Designing a nanobody against a bacterial DUF4258 domain-containing protein

Target sequence: MKIQYSKHALAKIEERKIDKTLIERVLINAELTFYDIVNRTFVGISKVKIQEFETNLVVVYTKSEENFKIVTVYPCKNIEKEIKAKEKNRWIRI

Starting nanobody (both chains numbered sequentially): QVQLQESGGGSVQAGGSLKLSCAASGRTTDISAMGWFRQAPGQDREFVATISKKGKTQYADSVKGRFTISRDNAKNTGYLQMNSLKPEDTAVYYCAAFIRDPSGPLAPYVYWGQGTQVTVSS

A model of the two together, with the target as the first chain:
Amino acid sequence: MKIQYSKHALAKIEERKIDKTLIERVLINAELTFYDIVNRTFVGISKVKIQEFETNLVVVYTKSEENFKIVTVYPCKNIEKEIKAKEKNRWIRI
Amino acid sequence: QVQLQESGGGSVQAGGSLKLSCAASGRTTDISAMGWFRQAPGQDREFVATISKKGKTQYADSVKGRFTISRDNAKNTGYLQMNSLKPEDTAVYYCAAFIRDPSGPLAPYVYWGQGTQVTVSS
């Protein structure tokens, strides 16, 4: 498994102080997984701790065989609201 | 590990109907959703419809009300009923299978078919 990060994802990781090992855990074993039909990306979501706070980490990535490219990452406090919004027109649950 | 074979494409006059099929083989128990996408010459591949294992559907606005996606989980086959066809629906139609296998190291995954041509003449 090879993981590459986009320039945008690296900036978000630094800005939010996200441990890359959390991102890797989401790639391997997400609690929820969606496919974004507009961007043609996978979306993995898991509950994580970032600097003592429990939150949901959303990892947006593409995948080609054994290679992952992280497009962006973000913590999301109200994941149910995000899912309802995105499932309407963009995310299919897988 | 999953192979997809589309069928049912062809030529039809505007206003006509076609039904596409997508037969999945291999490790099909892990298919959590099936979908249809299409690509016209010189265009990007665009979303048409998806259906989850539990039957929840989504459609592109351009086909809503005219196309119906369905699946037969026992046969591992997805279908796209296309009614009131227009010349703008002319494209190669691709089946997609979305896999979530919690025991597999490469989950999730998307498998694509080879495509079937749909041509709608005026």

All structures and binding effects described here come from computational prediction, not from measurement.

1. The mutant with S32T and Q58K ranks about level with the parent sequence, which stays in place. In CDR1, threonine rests on target I94 just as serine does. In CDR2, lysine keeps glutamine's hydrogen bond to the backbone of target E87 and adds packing against target I92, without a net benefit.

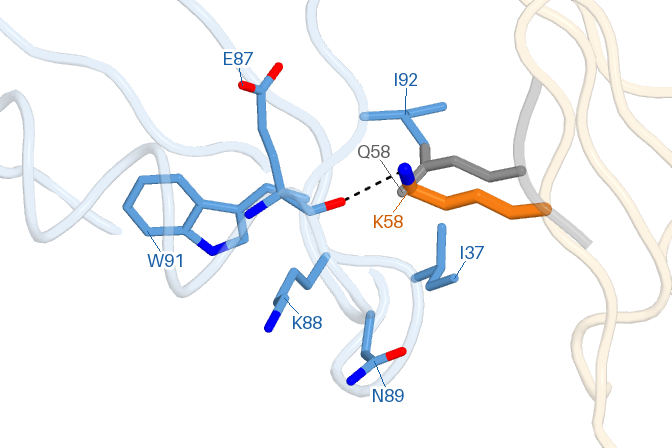
Q58K near target E87 and I92, with the old side chain in gray, the new one in orange and target residues in blue. Throughout, dashed lines are the polar contacts of just the one model drawn; the text counts only contacts that most of the models share.

2. S32T alone is predicted to be harmless, and is not kept. The extra methyl group leaves the contact with target I94 intact. Over in CDR3, binder P105 and Y109 come to touch target I28 and E65, to no evident advantage.

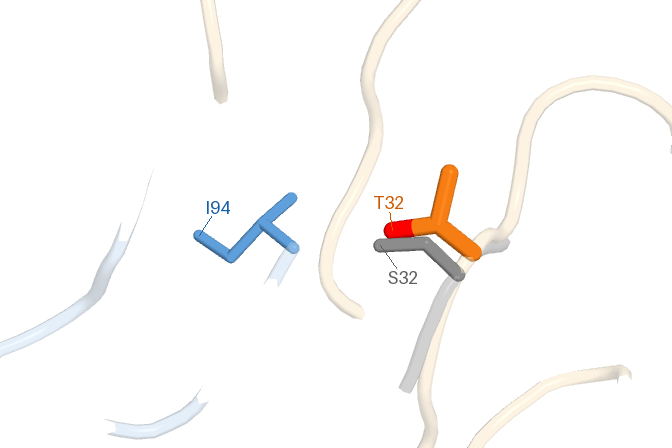
S32T beside target I94.

3. Combining L106I and P108R in CDR3 gives a mutant that ranks worse, so both are dropped. Leucine 106 has no consistent partner, whereas isoleucine reaches target I28. Arginine 108 keeps proline's packing on target T33 and F42 but gives up target I94 and a backbone hydrogen bond to target K63. Binder R100 also leaves I94. These losses suggest that replacing proline is costly, though the changes are not separated.

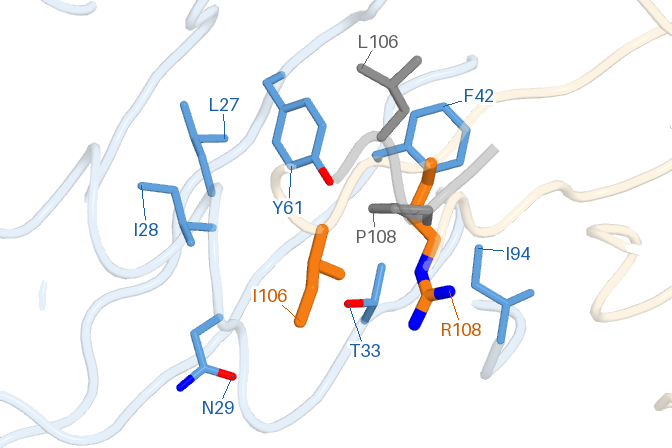
P108R and L106I with target I28, T33, F42 and I94.

4. K56T in CDR2 makes no real difference to the ranking and is set aside. Lysine only grazes target E87, so the shorter threonine, which finds no lasting contact, probably has little to lose. Binder F98 and R100 also slip off target I92 and I94, respectively.

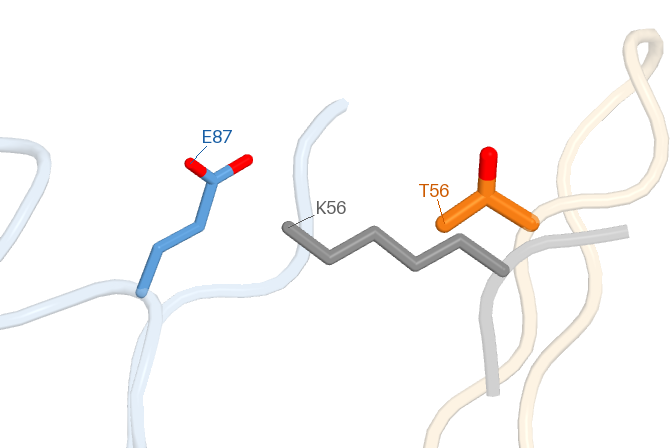
K56T and target E87.

5. With K56R and L106F, predicted binding stays about the same, and so does the parent sequence. Arginine turns the marginal contact with target E87 into a salt bridge, phenylalanine just brushes target I28, and binder Y109 gains a hydrogen bond to target K63. The salt bridge may offer little because both charges are already well served by water.

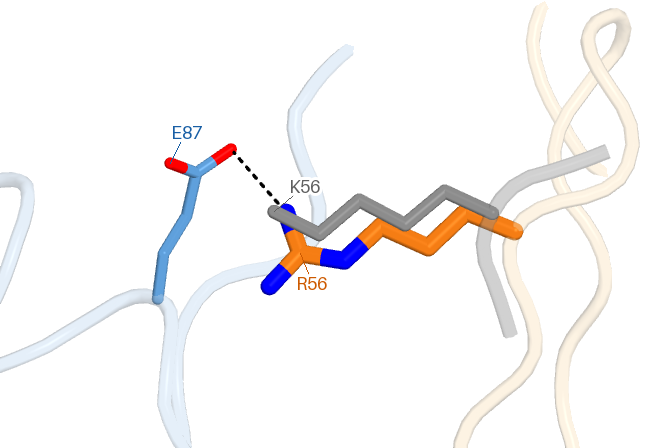
K56R and target E87.

6. A107K in CDR3 is predicted to be neutral and is not carried forward. Alanine sits at the edge of contact with target L27 and K63, while lysine stretches to the ring of target F68. Reaching that ring is apparently not enough to help.

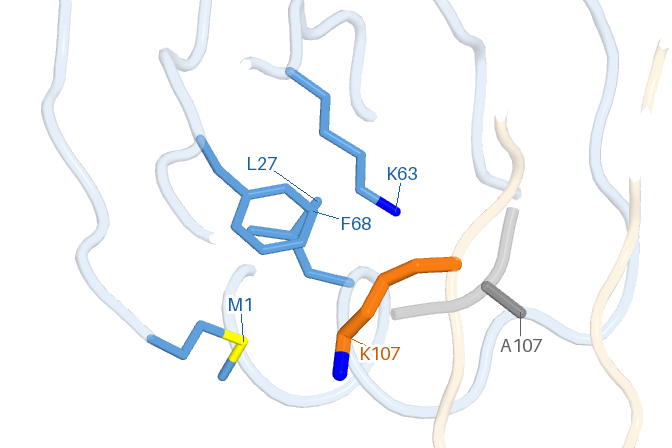
A107K among target L27, K63 and F68.

7. The mutant carrying Q58K and L106K is predicted to bind better and becomes the parent sequence. K58 again holds the target E87 backbone and leans on target I92. Unlike the unengaged leucine, K106 packs against and hydrogen-bonds to target N29, and its backbone bonds to that of target I28. Binder D44 gains a salt bridge with target R40, although binder P108 loses its bond to target K63. Since Q58K brought no gain in mutant 1, L106K or the combination is the likelier cause.

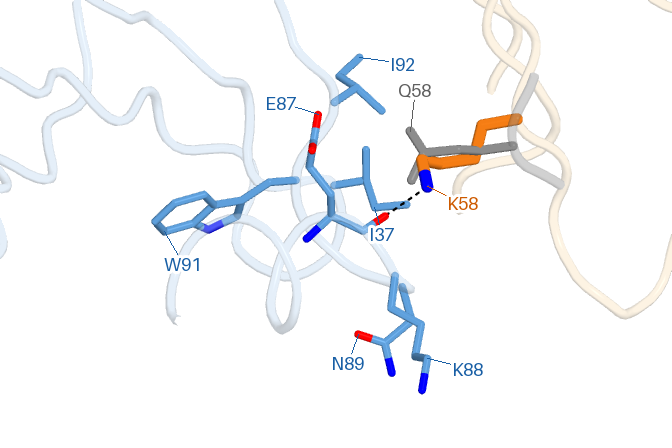
Q58K with target E87, W91 and I92.

8. P105G in CDR3 ranks better, and the parent sequence takes it up. Proline only skims target L27, I28 and E66, whereas glycine makes a backbone hydrogen bond to target N29. Binder K106 lets go of N29, and binder R100 gains target T33 and the backbone of target A30. Glycine's flexibility plausibly lets the loop settle against the end of the target helix.

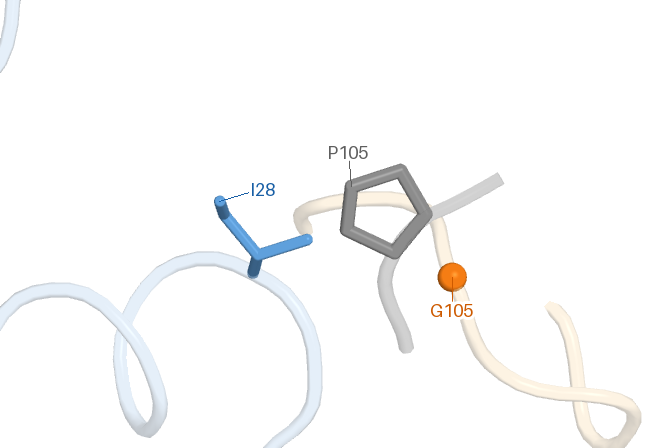
P105G near target I28, with the old binder laid onto the new pose.

9. G105Y together with P108L is predicted to bind far worse, and both are discarded. Tyrosine trades the bond to target N29 for packing on target M1, I28 and F68. Leucine keeps target T33 and F42, adding I94 and a backbone bond to Y61. Despite these additions, binder S32 leaves target I94, and binder F37 and D44 leave target R40. Removing both glycine and proline may reshape CDR3 and shift the whole nanobody.

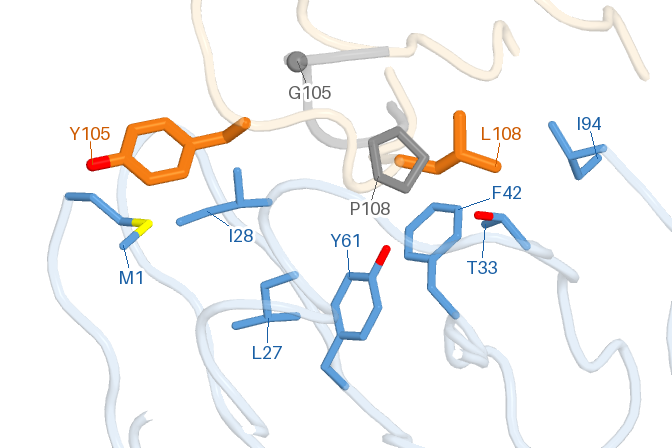
P108L and G105Y with target M1, I28, T33, F42 and Y61.

10. The pair A33L and Y109R is predicted to be harmful, so the parent sequence stands. In CDR1, leucine merely swaps alanine's faint contact with target I94 for faint ones with I92 and R93. In CDR3, arginine loses tyrosine's hydrogen bond to target E66 and brings a positive charge close to target K63. Repulsion is a reasonable suspect, but the binder's contacts with target R40 and from S32 to target I94 are also lost.

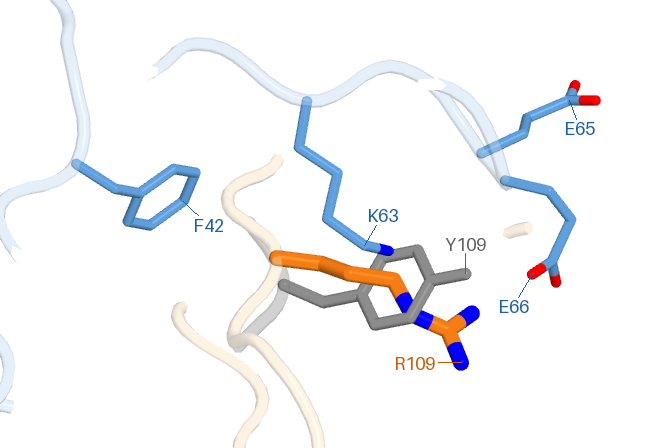
Y109R near target K63, E65 and E66.

11. A107I is predicted to be helpful and joins the parent sequence. Alanine at this point lies against target K63 and F68, while isoleucine packs on the helix residue I28. Binder K106 and P108 regain target N29 and K63, though hydrogen bonds to target I28, A30 and E66 disappear. A branched hydrophobic side chain meeting another may outweigh those polar losses.

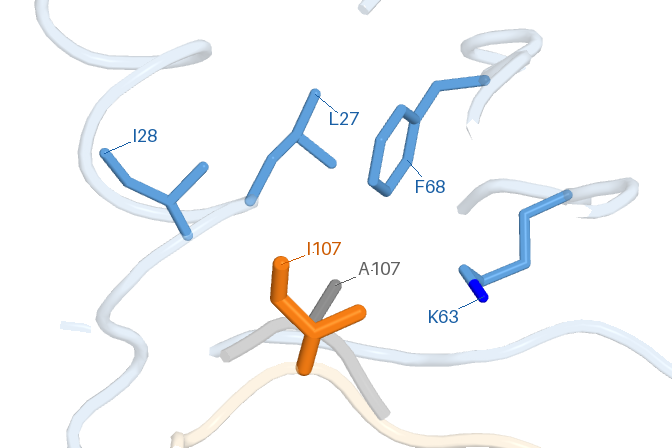
A107I among target L27, I28, K63 and F68.

12. A mutant with K56T and P108A ranks far worse and is rejected. Neither residue at 56 holds the target. Alanine 108 retains target F42 but loses proline's packing on T33 and its backbone bond to K63. K56T was neutral in mutant 4, which points toward P108A.

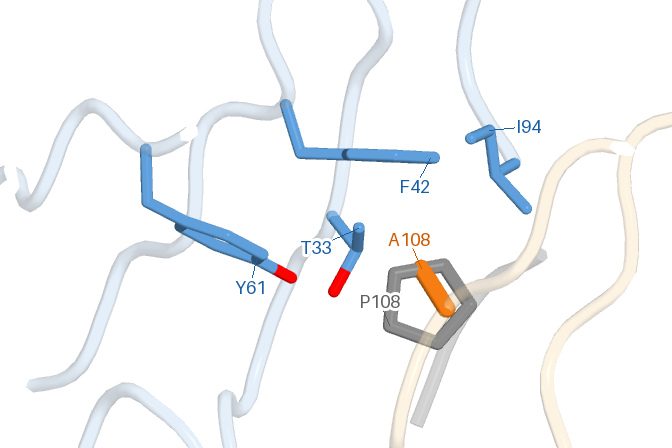
P108A with target T33 and F42.

13. S32R plus T50S is predicted to bind better, making this mutant the parent sequence. Arginine in CDR1 packs on target I94 as serine does, and serine in CDR2 keeps threonine's contact with target I92. Elsewhere, binder F37 and R100 stop packing on target I37 and I94. The contacts do not explain the gain, and neither change can be credited alone.

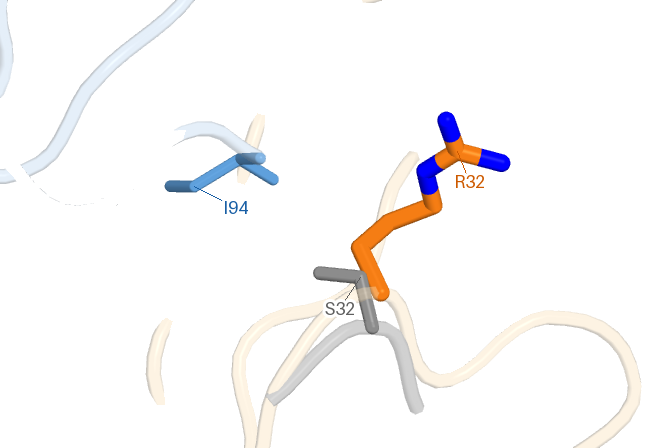
S32R beside target I94.

14. I107L with V110L, both in CDR3, ranks worse and is not retained. Leucine 107 lies on target F68 rather than I28, and leucine 110 on target Y35 rather than F42. Binder K106 also comes off target N29. Both changes preserve hydrophobicity, so side-chain shape probably matters at one position or both.

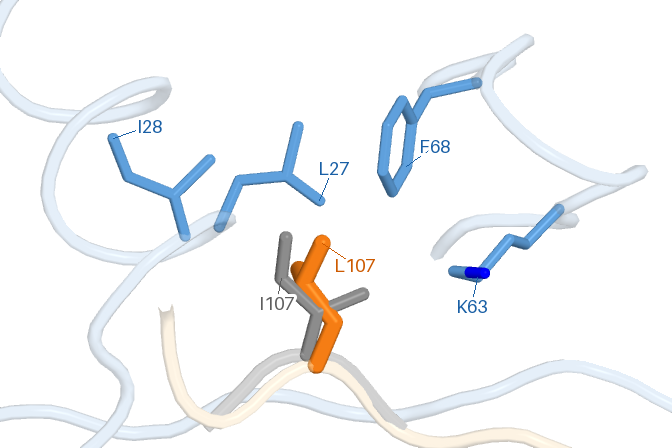
I107L near target I28 and F68.

15. On its own, I107M is predicted to bind worse, and isoleucine stays. Methionine abandons target I28 for K63 and F68. Alanine, lysine and leucine at 107 have also settled on F68, so isoleucine's advantage seems to lie in engaging I28.

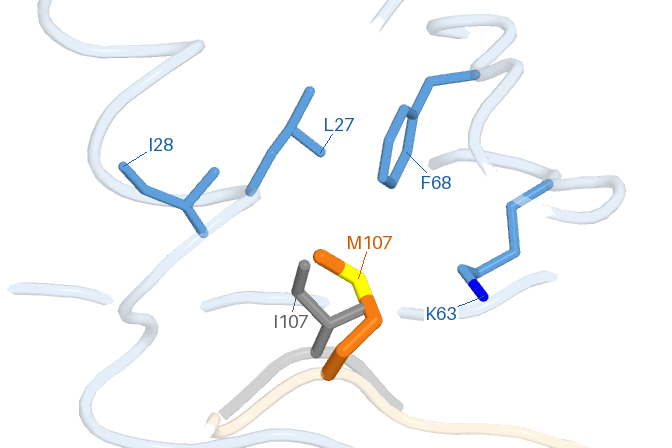
I107M among target I28, K63 and F68.

16. P108A alone ranks far worse, leaving the parent sequence unchanged. Target F42 is again the only partner left, with T33 and the backbone bond to K63 gone. This change is therefore enough to account for mutant 12. Arginine and leucine kept T33 and F42, yet their mutants also ranked worse, so proline probably contributes backbone rigidity as well as packing.

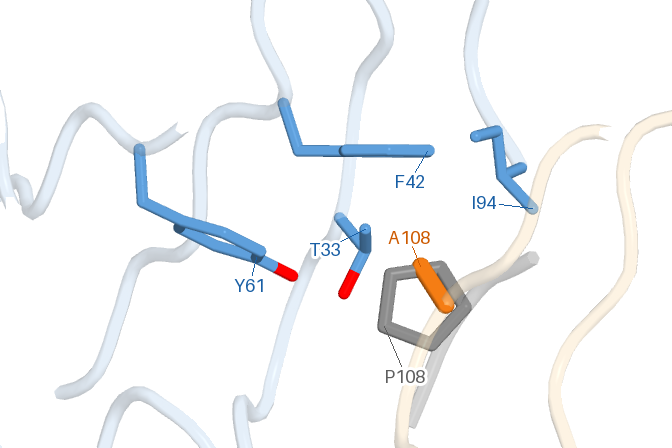
P108A with target T33, F42 and Y61.

17. A33V ranks about the same as the parent sequence and is left out. Alanine grazes target I92, and valine extends this only to light contact with R93 and I94. Binder I107 adds target F68, while binder S50 and D44 lose target I92 and R40. The extra bulk appears to find no snug place to sit.

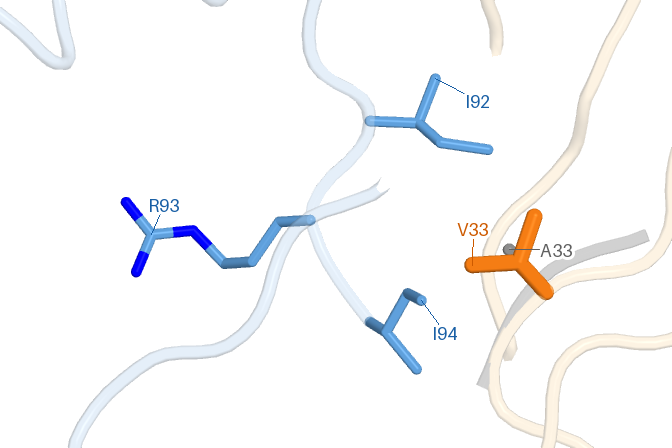
A33V with target I92, R93 and I94.

The best design overall is mutant 13, which carries S32R, T50S, Q58K, P105G, L106K and A107I. It ranks far better than the starting nanobody, and its interface is predicted with confidence.

Final sequence: QVQLQESGGGSVQAGGSLKLSCAASGRTTDIRAMGWFRQAPGQDREFVASISKKGKTKYADSVKGRFTISRDNAKNTGYLQMNSLKPEDTAVYYCAAFIRDPSGGKIPYVYWGQGTQVTVSS

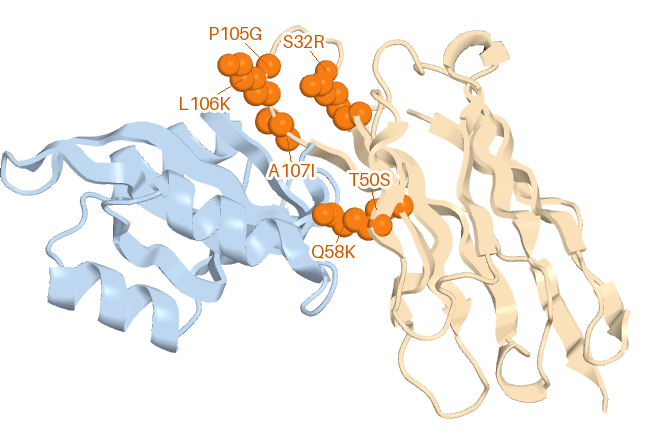
The final complex, with the target in pale blue, the binder in pale orange and side chains that differ from the start as orange spheres.

The predictions favor a CDR3 with flexible glycine at 105, isoleucine at 107 against target I28, and rigid proline at 108 over target T33 and F42. Lysine at 106, against target N29, and valine at 110, on target F42, fit alongside these, though neither was tested alone.

The target's hydrophobic Y35, I92 and I94 are covered by binder F98, with R32 on I94 and S50 and K58 on I92. K58 also bonds to the target E87 backbone. In the framework, F47 covers target I37 and D44 pairs with target R40. F98, F47 and D44 were never varied, so their importance is inferred from contacts.

The predictions argue most strongly against replacing binder P108, and also against residues at 107 that leave target I28. More tentatively, they disfavor bulk at 105 and a positive charge at 109 beside target K63. The changes tried at 33 and 56 bring no predicted gain.